# Designing a minibinder for YbeD

The target is the proposed lipoate regulatory protein YbeD from *Sandaracinus amylolyticus*.

Target sequence: MIRAGARYDHLMSNARPTLTYPLEWEYRVIGADEADLRSAIVTVMGSRAHSVAEPRRSREGRWISLHVVLIVHTEQERDDLHRELVAHPAVRLVM

Starting binder: MSEELERFAREAYNNAVEEFFKKIDEEDDPSALIDFVLREVAASIFEEYGLDESEFDKRLNELREFILENSFGIVSSGMIALFFSSIL

Structure prediction before any mutation:
């Protein structure tokens, strides 16, 4: 549906910007325990090649962030990995 | 999409994450990081590119919707840059 005003088209059109696959994708996986987070990442990634950067810890160490990088081959794969990471008990937040 | 915009957004994103992690121990739910990053990166882009600040809240809401529709709610510097490339 076309709204009043001439400047709306780029957000209301079918020509939305999209990503081209395969591409390098990143997740920041956040939780309370580094070993449990690393185990979660291994489980979710399966046989997929990936890298995990040095952990970042919050100032008092309550929260840990792991930066995971891999090549994803489709949008569905990207979304499936996100969903599986979010669902893992060790994972508090994925971004 | 402009490589300069993508690099700027990536730097702003990483800085926002670092700033939040200085305070995250006070949060029982770290999901506040998501919106903090969106707001900080959007604000940085508004400042750098001279966008009309009276439109900030509207554009921030549009960015939130864009992220939900195009990345399953995953906030990444690439998706933020992609959004802004469509209006810059």
């Amino acid at each position: 549906m076309i709204r009043a005003g001439a400047r709306y088209d780029h957000l209301m059109s079918n020509a939305r910007p999209t990503l081209t696959y395969p591409l390098e994708w990143e997740y920041r996986v956040i939780g309370a325990d580094e070993a449990d987070l690393r185990s979660a990442i291994v489980t979710v990634m399966g046989s997929r090649a990936h890298s995990v950067a040095e952990p970042r810890r919050s100032r008092e160490g309550r929260w840990i962030s792991l930066h995971v990088v891999l090549i994803v081959h489709t949008e569905q794969e990207r979304d499936d990995l996100h969903r599986e990471l979010v669902a893992h008990p060790a994972v508090r937040l994925v971004m | 999409m402009s490589e300069e915009l993508e690099r700027f957004a990536r730097e702003a994103y990483n800085n926002a994450v670092e700033e939040f992690f200085k305070k995250i121990d006070e949060e029982d739910d770290p999901s506040a990081l998501i919106d903090f990053v969106l707001r900080e990166v959007a604000a940085s882009i508004f400042e750098e590119y001279g966008l009309d600040e009276s439109e900030f809240d509207k554009r921030l809401n549009e960015l939130r919707e864009f992220i939900l529709e195009n990345s399953f709610g995953i906030v990444s510097s690439g998706m933020i840059a992609l959004f802004f490339s469509s209006i810059l």

Every structure and binding outcome here comes from computation rather than experiment.

## The target's charged surface

Is N14→D, in the binder's first helix, predicted to be neutral for binding?

Prediction: No, it is beneficial. N14 hydrogen-bonds to the target's R28, and aspartate turns that contact into a salt bridge. Adding a complementary charge with almost no change in size probably explains the gain. This mutant becomes the parent sequence, the best design so far, on which later replacements are made.

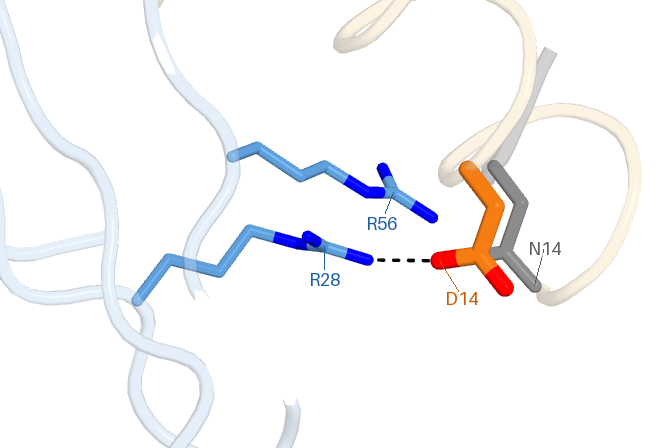
N14→D near the target's R28 and R56, with the old side chain gray, the new one orange and target residues blue. Throughout, dashed lines are the polar contacts of just the one model drawn; only those that persist from model to model count as bonds in the text.

Does the binder's F66→D rate as positive, negative or null for predicted affinity?

Prediction: Null, most likely. In helix 3, F66 rests against the target's R16. Aspartate keeps that contact and adds a salt bridge, but some packing disappears elsewhere, perhaps offsetting it. F66 stays.

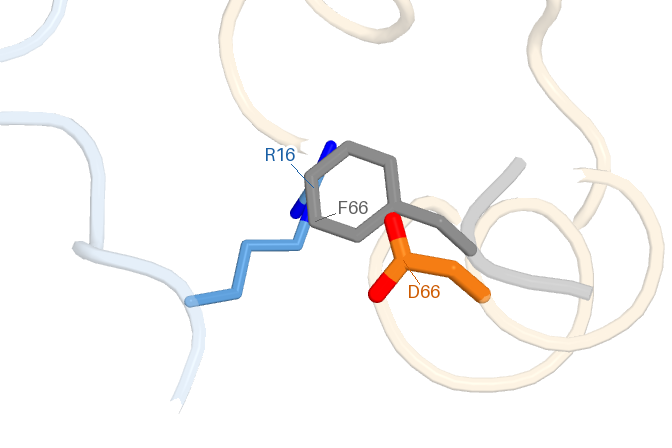
F66→D beside the target's R16.

How does R10→M in helix 1 affect modelled recognition of the target?

Prediction: Recognition looks essentially the same. The binder's R10 forms a salt bridge with the target's E26, which methionine only grazes. That charge pair seems dispensable, but with no gain the parent sequence stands.

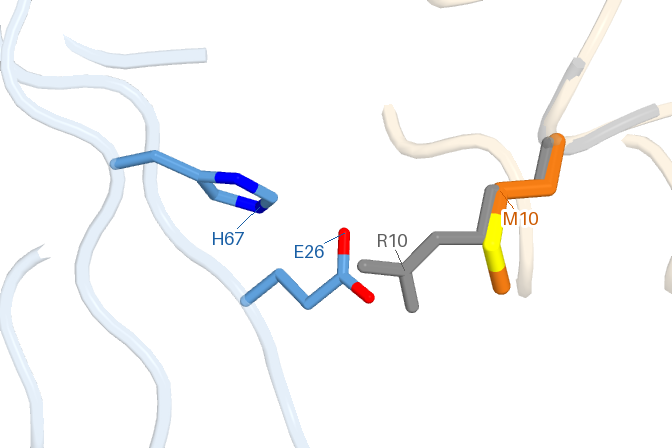
R10→M with the target's E26 and H67.

Does the D25→F mutant retain, exceed or fall short of the parent sequence's predicted binding?

Prediction: It falls short. Near the end of helix 1, the binder's D25 hydrogen-bonds to the target's S58 and to the backbone of R59, E60 and R62. Phenylalanine's ring cannot make those bonds and merely brushes the target's W63. The binder's neighbouring I24 and E27 also lose backbone hydrogen bonds, so aspartate appears to hold this whole target loop in place. It is kept.

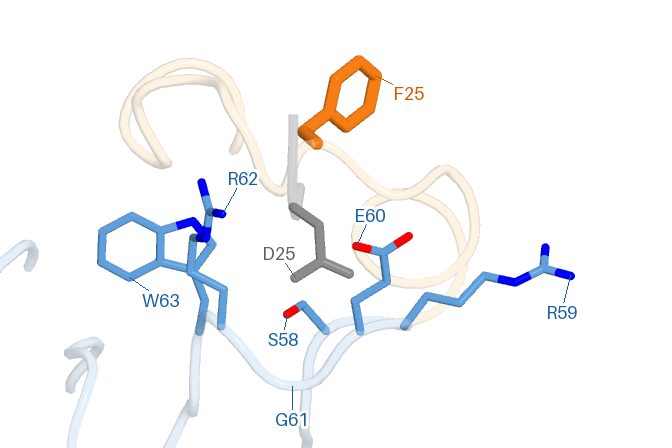
D25→F beside target residues S58 through W63.

If E18→K is introduced into helix 1, does predicted binding go down?

Prediction: No, it holds steady. The binder's E18 has little contact with the target's R56 in the parent sequence. Lysine lies against that arginine, bringing like charges together at no evident cost, perhaps because both side chains are flexible. E18 remains.

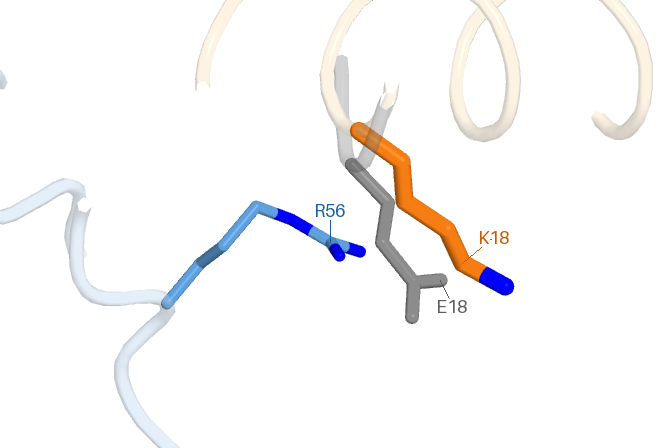
E18→K beside the target's R56.

Following S77→F in helix 4, how does modelled binding compare with the parent sequence?

Prediction: It is comparable. The binder's S77 has no consistent target contact, while phenylalanine leans on the target's E26. A ring against an acidic side chain may offer little, and some packing is lost elsewhere. The replacement is dropped.

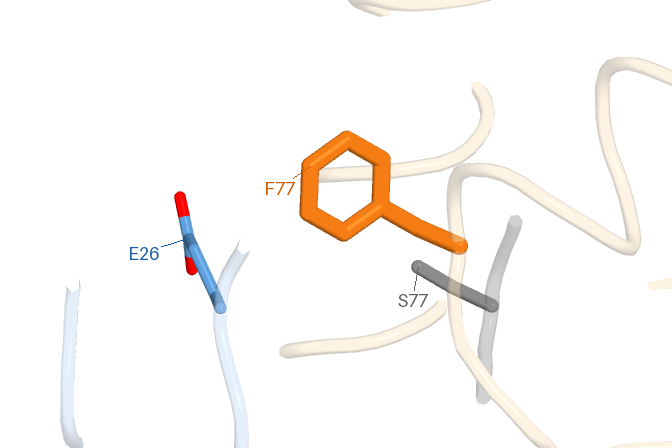
S77→F beside the target's E26.

Is E69→D in helix 3 expected to be a neutral change?

Prediction: Yes, neutral. The binder's E69 only skims the target's R16, and the shorter aspartate makes no lasting contact. There seems to be little to lose, and E69 stays.

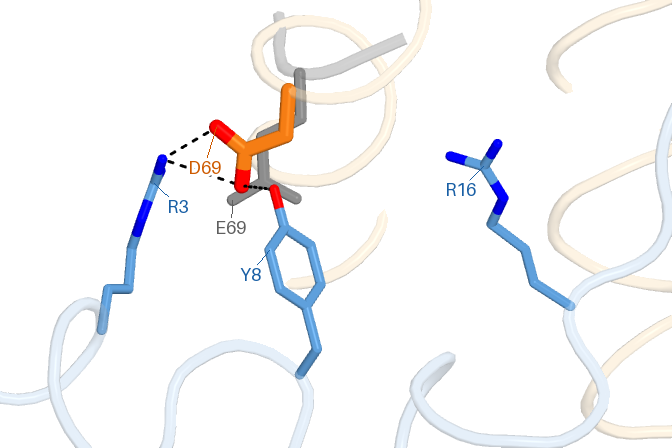
E69→D with the target's R3, Y8 and R16.

## The turn between helices 1 and 2

Is the binder's P30→E positive, negative or null for computed affinity?

Prediction: Strongly negative. At the start of helix 2, P30 nestles against the target's W63 and R92. Glutamate gains a salt bridge to R92 but loses W63, and the binder shifts on the target. Binder residues I24, D25 and E27 lose hydrogen bonds involving the backbone at the target's R62 and W63. Proline's compact, rigid ring probably positions the turn for those bonds, and it is retained.

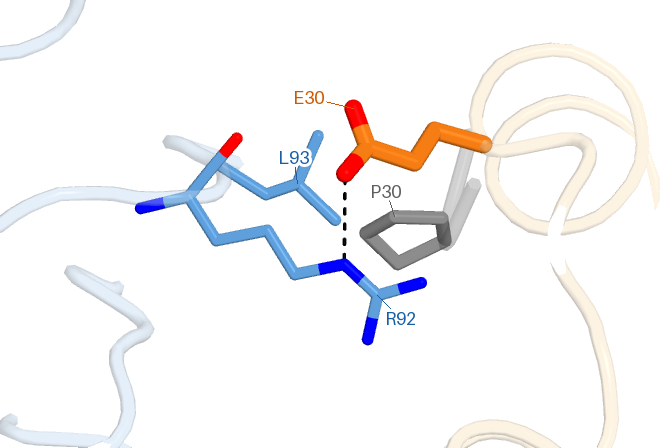
P30→E near the target's R92 and L93, with the old binder laid onto the new pose.

What does replacing the binder's own E26, as E26→R, do to predicted recognition?

Prediction: Recognition is essentially unchanged. At the end of helix 1, both side chains make only glancing contact with the target's R62, which may be why reversing the charge matters so little. The parent sequence stands.

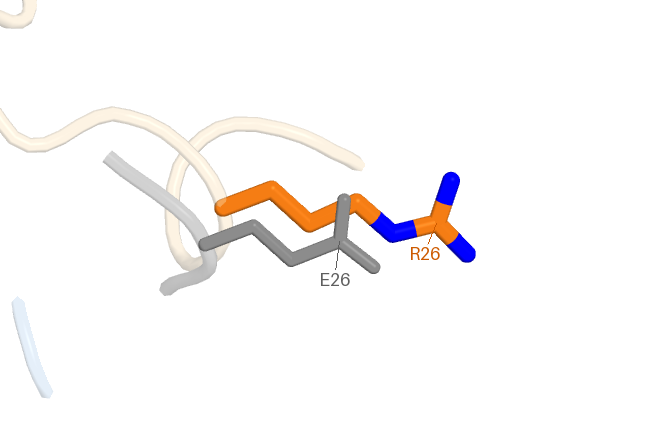
E26→R on the binder, with no target residue close enough to be drawn.

## Facing the target's strands

Does the I74→Q mutant match, exceed or trail the parent sequence in modelled binding?

Prediction: It exceeds it. In the binder's loop between helices 3 and 4, I74 packs against the target's H82. Glutamine keeps that contact, reaches the target's Y27 and M95, and hydrogen-bonds to W25 and the backbone of E26 and M95. Its amide can both donate and accept hydrogen bonds, so it likely satisfies polar groups that isoleucine cannot. This mutant is the new parent sequence.

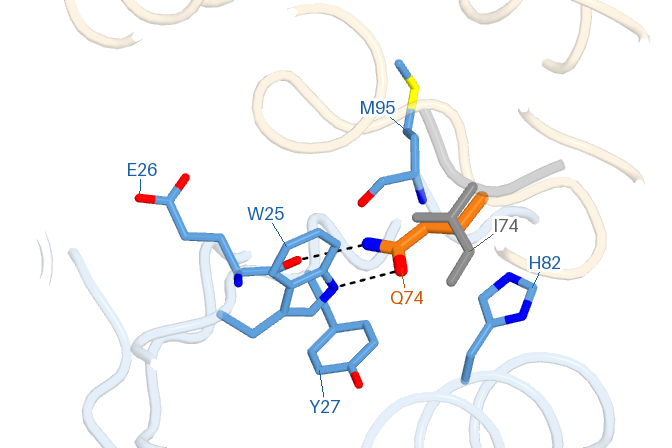
I74→Q among the target's W25, E26, Y27, H82 and M95.

With F21→S in helix 1, does predicted binding drop?

Prediction: No, it holds steady. The binder's F21 lies across the target's R56, R57, S58, W63, I64 and S65, whereas serine scarcely reaches R56. The contacts do not explain why losing so much packing costs so little. F21 stays in the parent sequence.

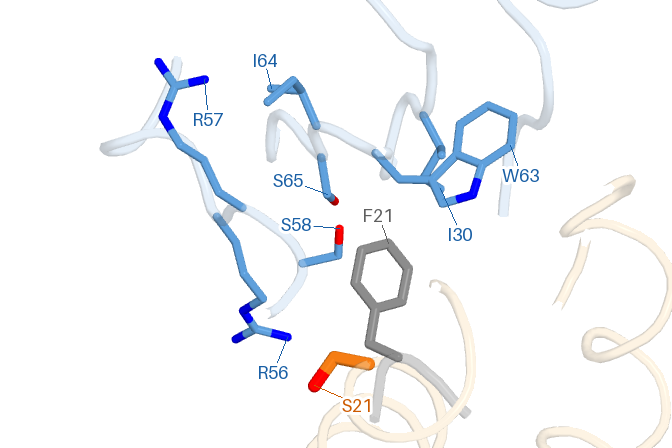
F21→S facing the target's I30, R56–S58 and W63–S65.

After F21→W at the same position, how does the binder's expected binding compare?

Prediction: It binds better than the parent sequence. Tryptophan keeps phenylalanine's partners and extends to the target's I30. The binder's F20 also meets I30, and its R10 and E18 form salt bridges with the target's E26 and R56, although I24 and D25 give up some loop contacts. Since serine is tolerated, size alone is a poor explanation; tryptophan's particular reach and these adjustments may supply the gain. W21 is carried forward.

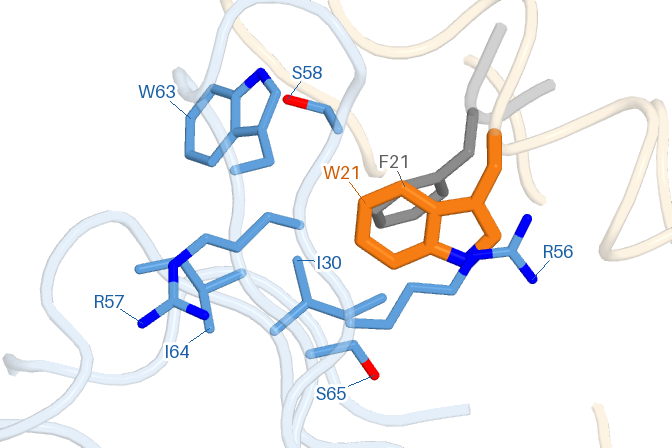
F21→W facing the target's I30, R56–S58 and W63–S65.

## Helices 2 and 3 and the following loop

Is the binder's E62→Q neutral as far as predicted binding goes?

Prediction: Yes. Neither side chain at this helix 3 position touches the target consistently, so removing the charge presumably changes little. E62 is kept.

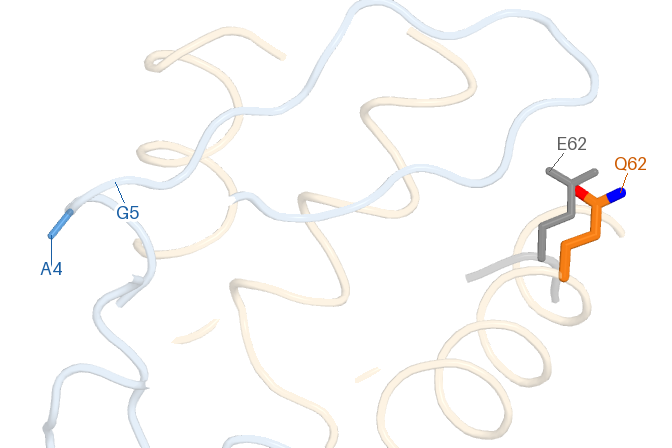
E62→Q with the target's A4 and G5.

How does S31→K in helix 2 rate for modelled affinity?

Prediction: Null, most likely. The binder's S31 just brushes the target's L93. Lysine packs against it and hydrogen-bonds to the backbone of the target's R92, but ordering a long, flexible side chain may cost as much as these contacts return. S31 remains.

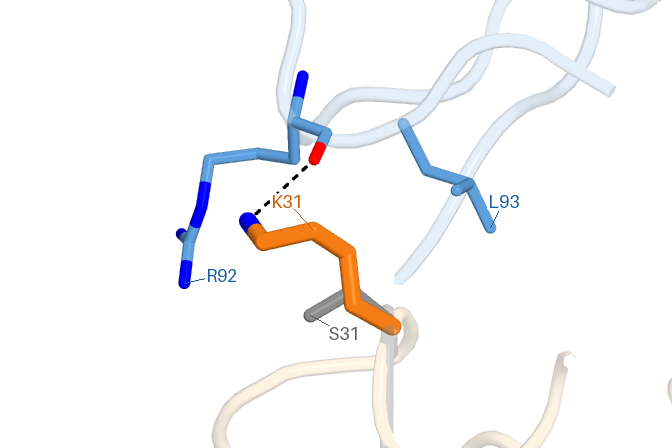
S31→K beside the target's R92 and L93.

What effect is S71→G, in the loop after helix 3, expected to have on recognition?

Prediction: Recognition suffers. The binder's S71 lightly touches the target's R78, D79 and H82, while glycine makes a backbone hydrogen bond to H82. These contacts do not account for the decline. Glycine may loosen the loop at this particular point, and serine stays.

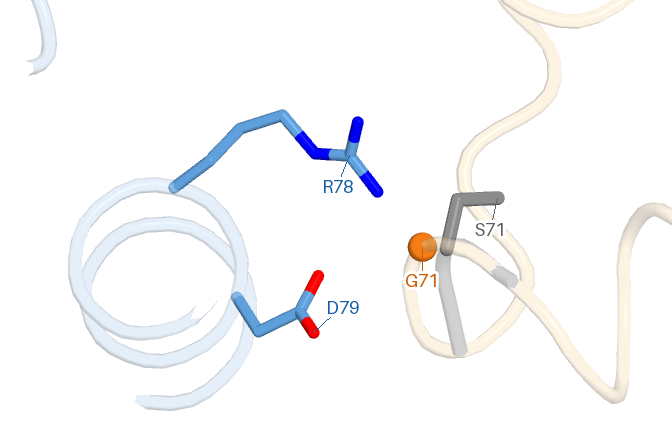
S71→G near the target's R78 and D79.

Does the neighbouring F72→G mutant retain, exceed or fall short of the parent sequence's computed binding?

Prediction: It retains it. The binder's F72 rests on the target's D79, and glycine leaves only a faint contact with H82. New hydrogen bonds from the binder's S71 to the target's H82, and from Q74 to the target's M95 backbone, may compensate. The replacement is not adopted.

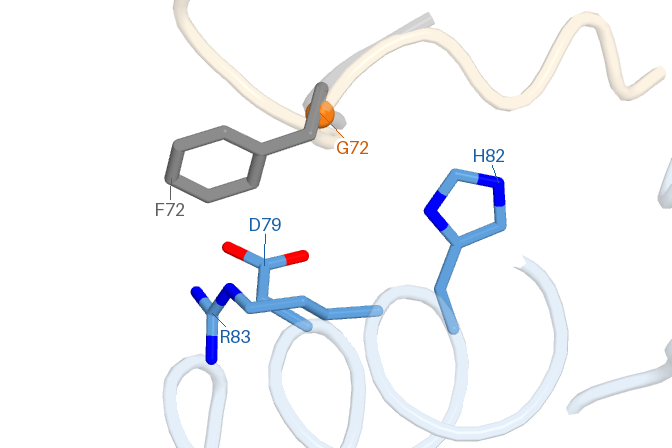
F72→G near the target's D79, H82 and R83.

If the binder takes E65→S in helix 3, does predicted binding fall?

Prediction: No, it stays level. Neither glutamate nor serine has a stable target contact here, which fits the lack of effect. The parent sequence stands.

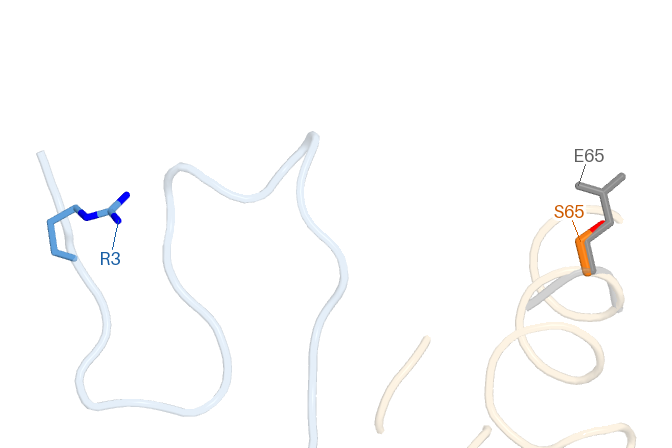
E65→S with the target's R3.

## The whole interface

The best design is N14→D/F21→W/I74→Q. It is predicted to bind far better than the starting binder, and its interface is modelled with confidence.

Final binder: MSEELERFAREAYDNAVEEFWKKIDEEDDPSALIDFVLREVAASIFEEYGLDESEFDKRLNELREFILENSFGQVSSGMIALFFSSIL

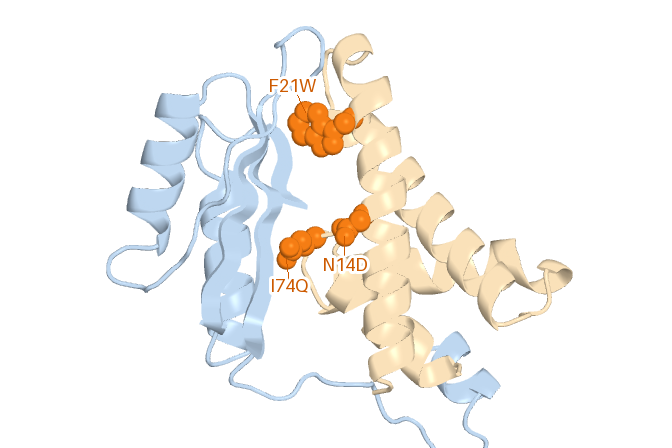
The final complex, with the target pale blue, the binder pale orange and the side chains that differ from the start as orange spheres.

## What YbeD wants from a binder

The predictions favor aspartate at binder position 14 to pair with the target's R28, tryptophan at 21 to span the target's I30, R56–S58 and W63–S65, and glutamine at 74 to hydrogen-bond with the target's W25 and nearby backbone. They also favor keeping the binder's D25 against the target's S58–R62 loop, P30 against its W63, and S71 in the loop after helix 3.

Nonpolar binder residues complete the modelled interface, though they are not tested individually. Y13, F20, I34 and V37 gather around the target's M95, while M79 and L82 sit against its L19.

The predictions argue against phenylalanine at binder position 25, glutamate at 30 and glycine at 71. Changes at peripheral positions such as 26, 62, 65 and 69 make little difference. A new salt bridge is not enough in itself: it comes with a predicted gain at 14, no change at 66, and a large loss at 30, where the replacement disturbs the surrounding fit.